# Designing a minibinder against an HPt domain-containing protein

The target is an HPt domain-containing protein from Gammaproteobacteria.

Target sequence: MMESSEQRIAALFKSYRDDLPVRIHDLESKWEELKRGWNLPCAAEFDIACHNIAGSAPTFDLPEIGEAARVVERDIKALINGEADFNSAKVNEIDVKMHALRNSLKSSLG

Starting binder sequence: SITKEQIKEMIKMKAETFKQRFLLSKALYELYVEAFLKYLKAGKDPEKVEYFKKMAEKVFRLMVKNLEEFIEIVEELLAQ

A model of the two together, with the target as the first chain:
């Protein structure tokens, strides 16, 4: 049985939207791990996950989520590259941006 | 501290992620083009012709950007 192109598009959108809460939850878990102890392997995984959301979300008509992920990605890249220091002030800044990402999910899907 | 081998592995992971993102946007583009052509050939629903044309154009631009980023990361990997 072949589905129409419209049905296949809707299925891709549904699959992406259904998976996105899990992906953001996993991102939040990685962030909590980094707060317990900064390390480059975990930071690199976090960066890749942020970038993947930032780049994929606009394709599925979720540009606000994409931008919120990009904002977080920018900060984690600066830490990885040594352009900023991992300290309590930076942790608080990223916490705010992680909450904004969570809120963008609620407003976009909700 | 991070080793040269760890850096290379991080870049490999990123390249695979970018490849998958590109392929997904390509698949979506192809579906929008297919829908556009279906309605264009049928000649009965100009609103859907316009909608699927616009969406195909939008996704095409995102697909091209995804390809460019994938090429960049592959070049970075090969420079390691």
């Amino acid at each position: 049985m072949m589905e129409s192109s419209e049905q296949r598009i809707a299925a891709l959108f549904k699959s992406y939207r259904d998976d996105l809460p899990v992906r953001i939850h996993d991102l939040e878990s990685k962030w909590e791990e980094l707060k317990r102890g900064w390390n480059l392997p975990c930071a690199a995984e976090f960066d890749i996950a942020c970038h993947n959301i930032a780049g994929s979300a606009p394709t599925f008509d979720l540009p606000e989520i994409g931008e919120a992920a990009r904002v977080v990605e920018r900060d984690i890249k600066a830490l990885i590259n040594g352009e900023a220091d991992f300290n309590s002030a930076k942790v608080n800044e990223i916490d705010v941006k992680m909450h904004a990402l969570r809120n963008s999910l609620k407003s976009s899907l909700g | 501290s991070i080793t040269k081998e760890q850096i290379k592995e991080m870049i490999k992971m990123k390249a695979e992620t970018f490849k998958q993102r590109f392929l997904l946007s390509k698949a979506l583009y192809e579906l929008y083009v297919e829908a556009f052509l279906k309605y264009l050939k049928a000649g009965k629903d100009p609103e859907k012709v316009e909608y699927f044309k616009k969406m195909a154009e939008k996704v095409f631009r995102l697909m091209v950007k995804n390809l460019e980023e994938f090429i960049e990361i592959v070049e970075e990997l090969l420079a390691q």

All structures and changes in binding described here are computed predictions, and none has been measured.

## Contacts along both binder helices

The first mutant is F18Y, in the binder's helix 1, where Phe18 rests against the target's His51. The change is predicted to be harmless but no improvement, so the starting design remains the running best. Tyr18 keeps the His51 contact, and elsewhere the binder's Lys65 no longer sits near the target's similarly charged Arg70. The shared aromatic ring probably does the work, with little use for the hydroxyl.

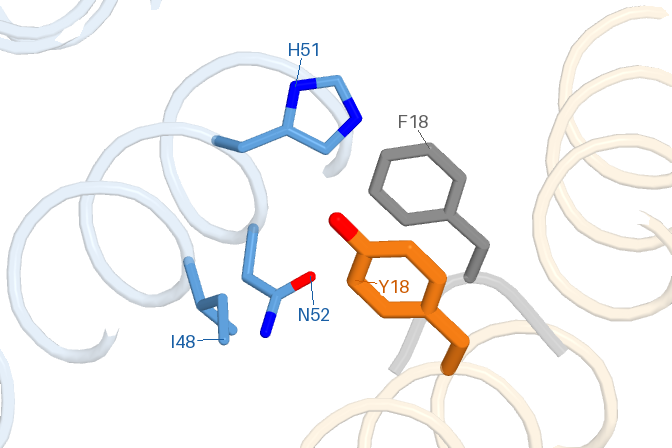
F18Y is shown near the target's Ile48, His51 and Asn52, with the old side chain in gray, the new one in orange and target residues in blue. Throughout, dashed lines are the polar contacts of just the one model drawn; a bond that most other predictions lack is treated as absent in the text.

K38R alters a helix 1 lysine that forms a salt bridge with the target's Glu6. Predicted binding is about the same, and the change is not kept. Arg38 makes the same bridge, which suggests that either positive side chain can serve this glutamate.

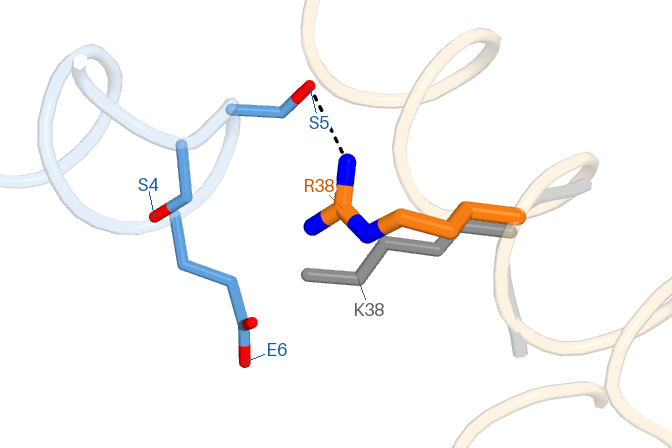
K38R is shown with the target's Ser4, Ser5 and Glu6.

In helix 2, M55R replaces a methionine that has no lasting contact with the target. This mutant is predicted to bind better and becomes the running best. Arg55 forms a salt bridge with Asp61, in a loop of the target. The likely reason for the gain is that a long, positive side chain can pair with a carboxylate that methionine leaves unused.

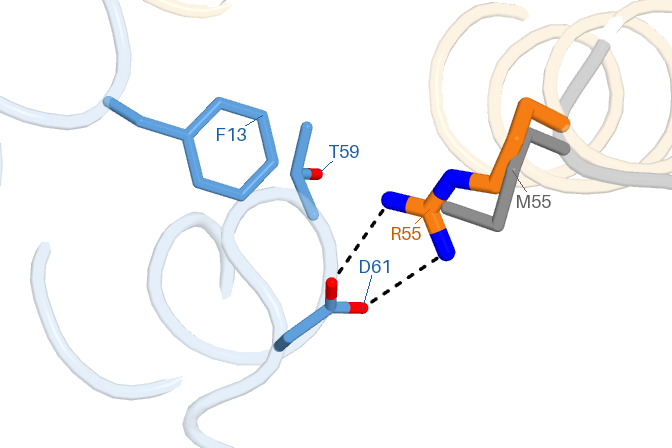
M55R is shown with the target's Phe13, Thr59 and Asp61.

T17S removes a methyl group from the binder's Thr17, which lies against the target's Asn52 in helix 1's part of the interface. The result is neutral in silico, and threonine stays. Ser17 hydrogen-bonds to Asn52, while the binder's Arg21 gains a hydrogen bond to the target's His51 and its Lys58 bonds to the backbone of the target's Pro58. These additions bring no clear advantage, perhaps because polar groups must give up bonds to water to make them.

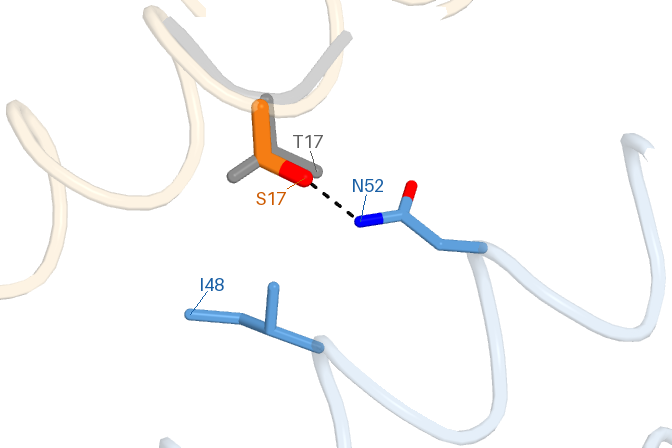
T17S is shown with the target's Ile48 and Asn52.

K8E reverses the charge of a helix 1 residue that makes no persistent contact with the target. It is predicted to be harmless, and the running best is unchanged. Glu8 does not engage the target either, so charge at this position seems to matter little.

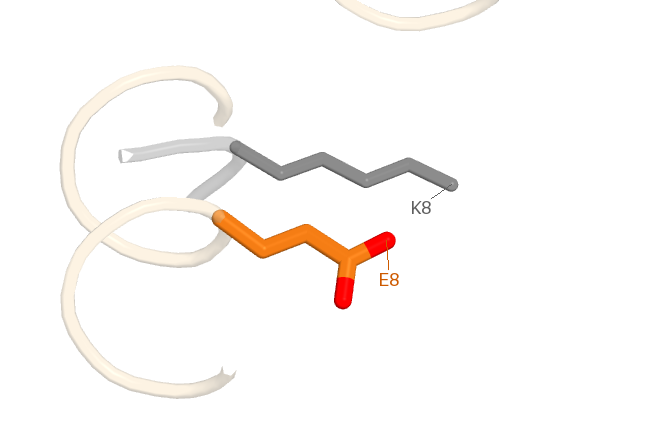
K8E is shown on the binder, with no target residue near enough to be drawn.

## The patch around the target's Ser5 and Ile9

E34Q neutralizes a helix 1 glutamate that, in the running best, hydrogen-bonds to the target's Ser5 and forms a salt bridge with its Arg8. The mutant is predicted to bind about as well, and is not carried forward. Gln34 only grazes Ser5 and loses the bridge. These polar contacts apparently contribute little, as is common for interactions that compete with solvent.

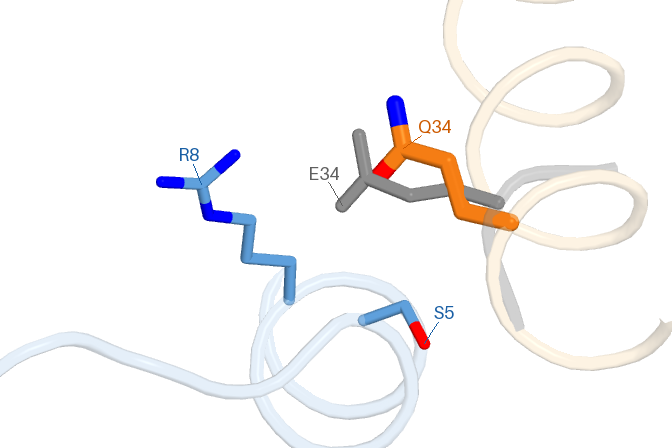
E34Q is shown with the target's Ser5 and Arg8.

Y32K puts a lysine in place of Tyr32, whose ring sits against the target's Ile9 from helix 1. This change is predicted to destabilize the complex severely and is dropped. The mutant cannot be placed on the target with confidence, so its contacts are unknown. A flexible, charged side chain is plausibly a poor substitute for a ring beside a hydrophobic residue.

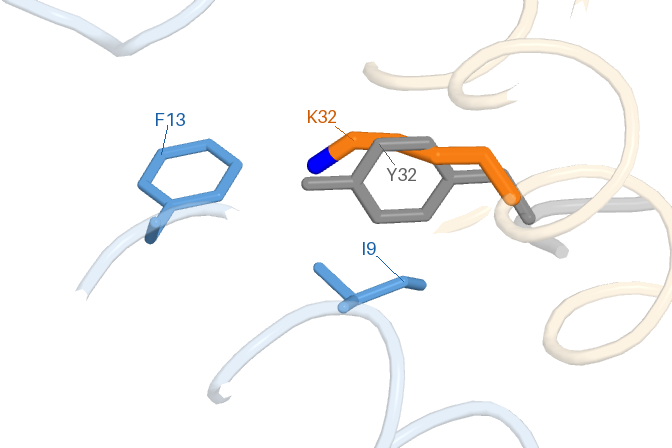
Y32K is shown with the target's Ile9 and Phe13.

L31Y/R55H changes both binder helices. Leu31 touches the target's Arg8 and Ile9, and Arg55 holds the salt bridge to its Asp61. The mutant underperforms the running best by a wide margin in silico. Tyr31 keeps the leucine's partners and adds the target's Leu12, but His55, shorter than arginine and mostly uncharged, has no stable partner. The lost bridge is a likely cost, and the bulk of tyrosine may be another. The pair does not separate them.

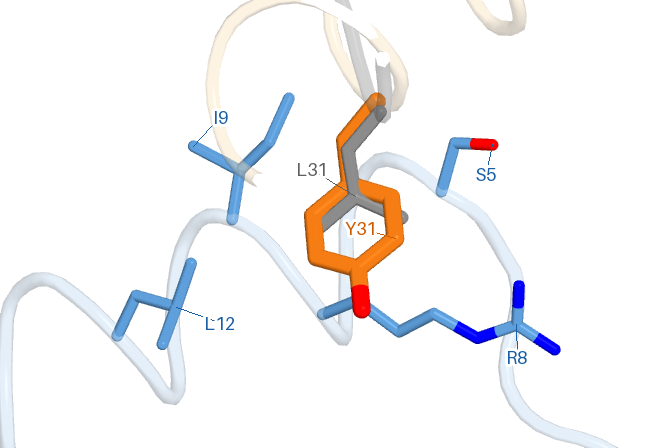
L31Y is shown with the target's Ser5, Arg8, Ile9 and Leu12.

Y32F/F52G takes the hydroxyl from Tyr32, next to the target's Ile9, and the whole side chain from Phe52, which leans on the target's Glu6 from helix 2. Predicted binding is far worse, and no reliable bound arrangement emerges. Glycine would leave a gap and tends to weaken helices, making it a natural suspect. The tyrosine hydroxyl could also matter, however, so phenylalanine cannot be assumed safe at position 32.

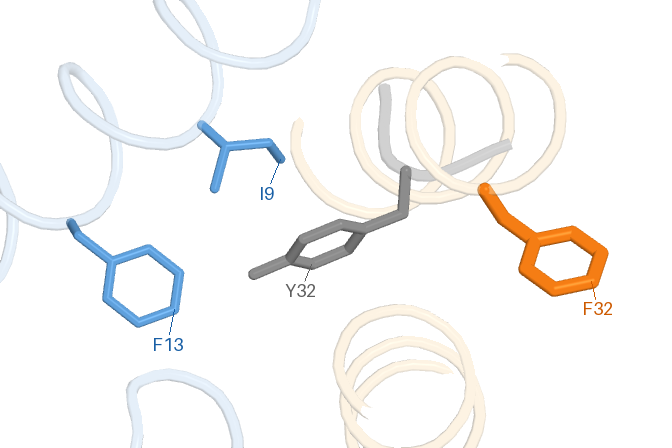
Y32F is shown with the target's Ile9 and Phe13.

L31Y/Y32W enlarges neighboring binder residues: Leu31, against the target's Arg8 and Ile9, and Tyr32, against Ile9. The pair is predicted to be very harmful, and the running best still carries only M55R. Tyr31 again adds the target's Leu12, Trp32 reaches its Phe13, and the binder's Leu24 also meets Leu12. Meanwhile, the salt bridge from the binder's Lys48 to the target's Glu6 disappears. More hydrophobic contact is evidently not enough. The larger rings may disturb a close fit, though neither can be blamed individually.

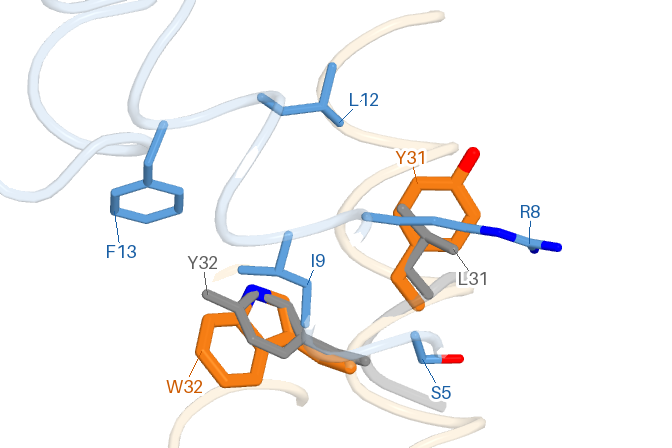
L31Y/Y32W is shown with the target's Ser5, Arg8, Ile9, Leu12 and Phe13.

In I2V/A35N, the affected binder residues are Ile2, in a loop touching the target's Leu40, and Ala35, in helix 1 and just brushing the target's Ser5. The mutant is predicted to bind worse and is set aside. Val2 retains the Leu40 contact and Asn35 gains a hydrogen bond to Ser5, so the contacts do not explain the decline. Asparagine's lower preference for helices is one possibility.

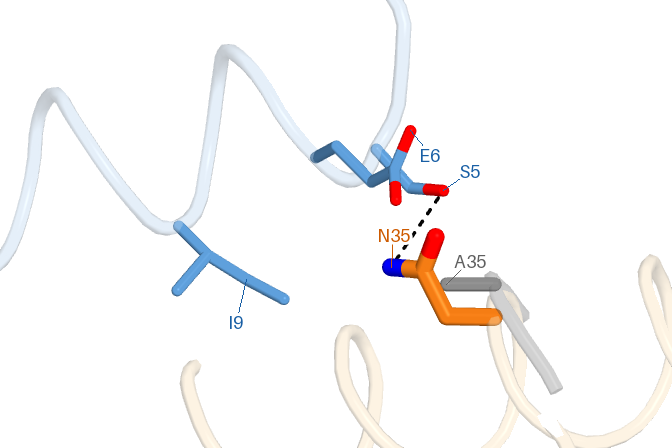
A35N is shown with the target's Ser5, Glu6 and Ile9.

## The surface from the target's Ala44 to Asp61

M10I/R21M makes two changes in helix 1. Met10 contacts the target's Ala44, while Arg21 hydrogen-bonds to the backbone of the target's His51 and lies against its Ser56. The mutant outperforms the running best in silico and takes its place, so both changes join M55R. Ile10 stays on Ala44, and Met21 settles against His51, Asn52 and Gly55. The binder's Met13 and Val59 gain contacts with the target's Glu45 and Thr59, respectively, and its Lys14 is no longer near the target's positive Lys77. Methionine may suit the shallow surface at Gly55 because it can lie close without burying a charge, although the two changes are not tested apart.

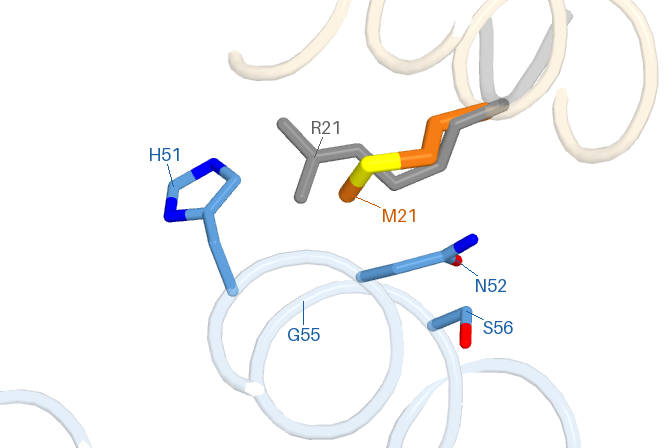
R21M is shown with the target's His51, Asn52, Gly55 and Ser56.

K14R swaps one positive side chain for another in helix 1, where Lys14 lies along the target's Ile48. It is predicted to destabilize the complex greatly, and lysine stays. Arg14 keeps the Ile48 contact and adds a salt bridge to the target's Asp47. Elsewhere, the binder's Met21, Lys48 and Val59 lose their respective contacts with the target's His51, Glu6 and Thr59. Such scattered losses suggest that accommodating the larger arginine shifts the whole binder.

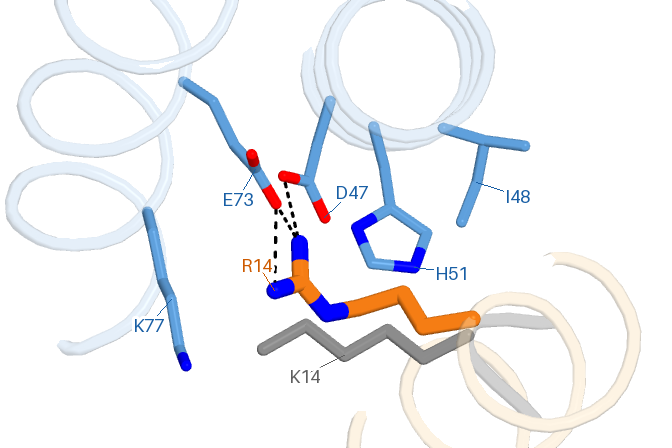
K14R is shown with the target's Asp47, Ile48, His51, Glu73 and Lys77, with the old binder overlaid on the new pose.

R55Y/E69S replaces two charged residues in helix 2: Arg55, paired with the target's Asp61, and Glu69, hydrogen-bonded to its His51. This mutant underperforms in silico and is not kept. Tyr55 makes only glancing contact with Asp61, as does Ser69 with the target's His51 and Arg70. The binder's Phe18 and Met21 also leave His51, and its Ile10 leaves the target's Ala44. New contacts, including a bridge from the binder's Lys14 to the target's Asp47, do not compensate. The result fits the value of arginine at position 55, but losing Glu69 may contribute too.

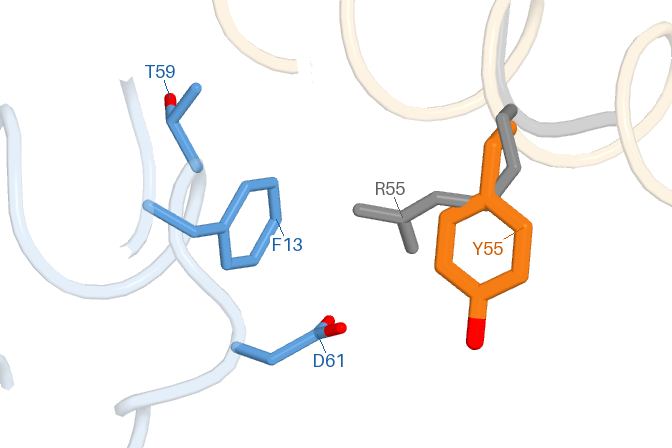
R55Y is shown with the target's Phe13, Thr59 and Asp61.

T17W/V59N changes Thr17 in helix 1, now touching the target's Ile48 and Asn52, and Val59 in helix 2, touching its Thr59. The mutant is predicted to bind far worse, leaving the running best in place. Trp17 spreads over the target's His51, Asn52 and Gly55 and hydrogen-bonds to Asn52, while the binder's Met21 loses His51 and Asn52 and moves toward the target's Ser56. Asn59 hardly reaches Thr59, and the binder's Met13 loses the target's Glu45. Tryptophan seems to compete for the surface that Met21 occupies, and the weaker contact at position 59 may add to the cost.

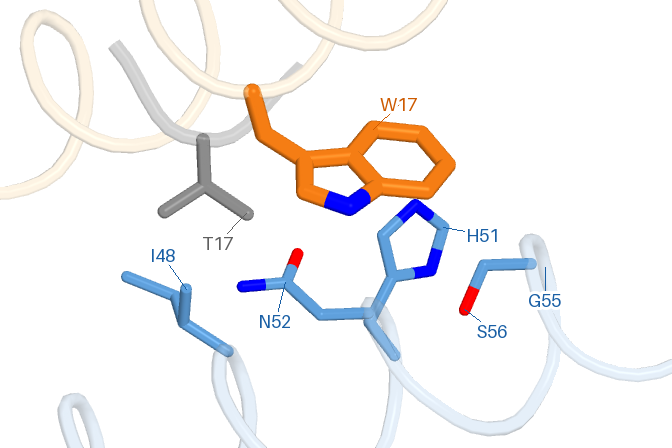
T17W is shown with the target's Ile48, His51, Asn52, Gly55 and Ser56.

I10M/L62I restores methionine in place of Ile10, beside the target's Ala44, and alters the branching of Leu62, which meets the target's Thr59 from helix 2. The pair is predicted to be harmless, with no gain, and is not adopted. Both new residues keep those partners, although the binder's Val59 loses Thr59 and its Lys14 returns to the vicinity of the target's Lys77. Tolerance of Met10 hints that R21M supplies more of the earlier improvement than M10I, but the accompanying L62I leaves that uncertain.

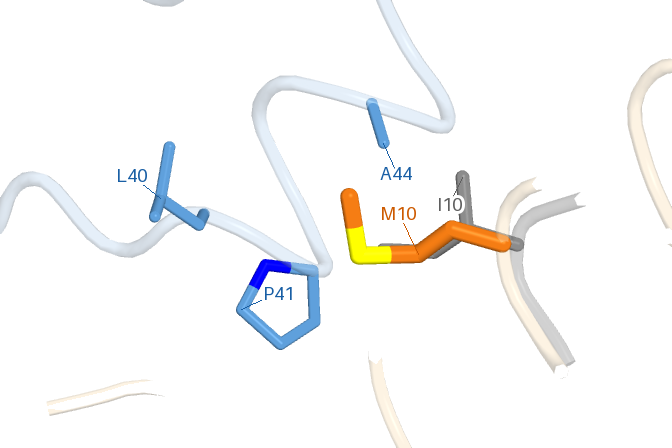
I10M is shown with the target's Leu40, Pro41 and Ala44.

T17S/L62D shortens the binder's Thr17, against the target's Ile48 and Asn52, and puts a charge in place of Leu62, against the target's Thr59. The mutant is predicted to stabilize the complex and becomes the running best. Ser17 hydrogen-bonds to Asn52 through both side chain and backbone, and Asp62 stays against Thr59 while adding a hydrogen bond to it. The binder's Gln6 and Ile10 now touch the target's Leu40, and its Lys14 bridges to the target's Asp47. In exchange, Ile10 leaves the target's Ala44, and the binder's Phe18 and Met21 leave its His51. Threonine offers a hydroxyl as well as a methyl group, which may explain why aspartate suits this spot. T17S alone is neutral in an earlier background, so the gain could come from L62D or from the combination.

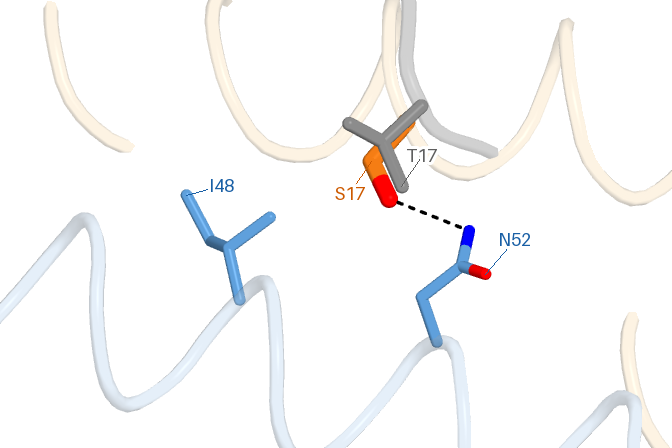
T17S is shown with the target's Ile48 and Asn52.

## The interface as a whole

The best design overall carries M10I/T17S/R21M/M55R/L62D. It is predicted to bind far better than the starting design, and its interface is modelled with confidence.

Final binder sequence: SITKEQIKEIIKMKAESFKQMFLLSKALYELYVEAFLKYLKAGKDPEKVEYFKKRAEKVFRDMVKNLEEFIEIVEELLAQ

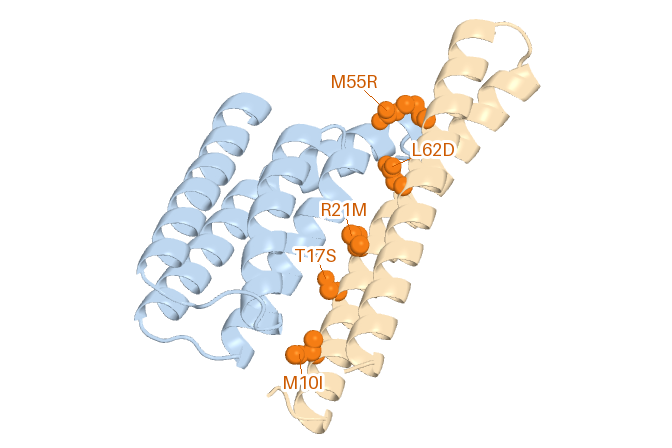
The final complex is shown with the target in pale blue, the binder in pale orange and the side chains that differ from the start as orange spheres.

At the target's hydrophobic patch of Ile9, Leu12, Phe13 and Phe60, the predictions favor keeping the binder's Leu24, Leu28, Leu31 and Tyr32, although the first two are never varied. Nearby, the target's Glu6 is met by the binder's Tyr39, Phe52 and a lysine or arginine at position 38. Along the target's Asp47 to Ser56, the favored binder residues are lysine at 14, a small hydroxyl-bearing side chain at 17 and methionine at 21. Helix 2 does best in silico with Val59 and Asp62 at the target's Thr59, and with Arg55 at its Asp61, the one improvement traced to a single change.

The predictions disfavor lysine at binder position 32 and arginine at 14. On the less direct evidence of paired changes, they also argue against larger rings at 17, 31 and 32, glycine at 52, and giving up the charge at 55. Above all, they favor additions that preserve the existing fit, since a new contact can come at the expense of others across the interface.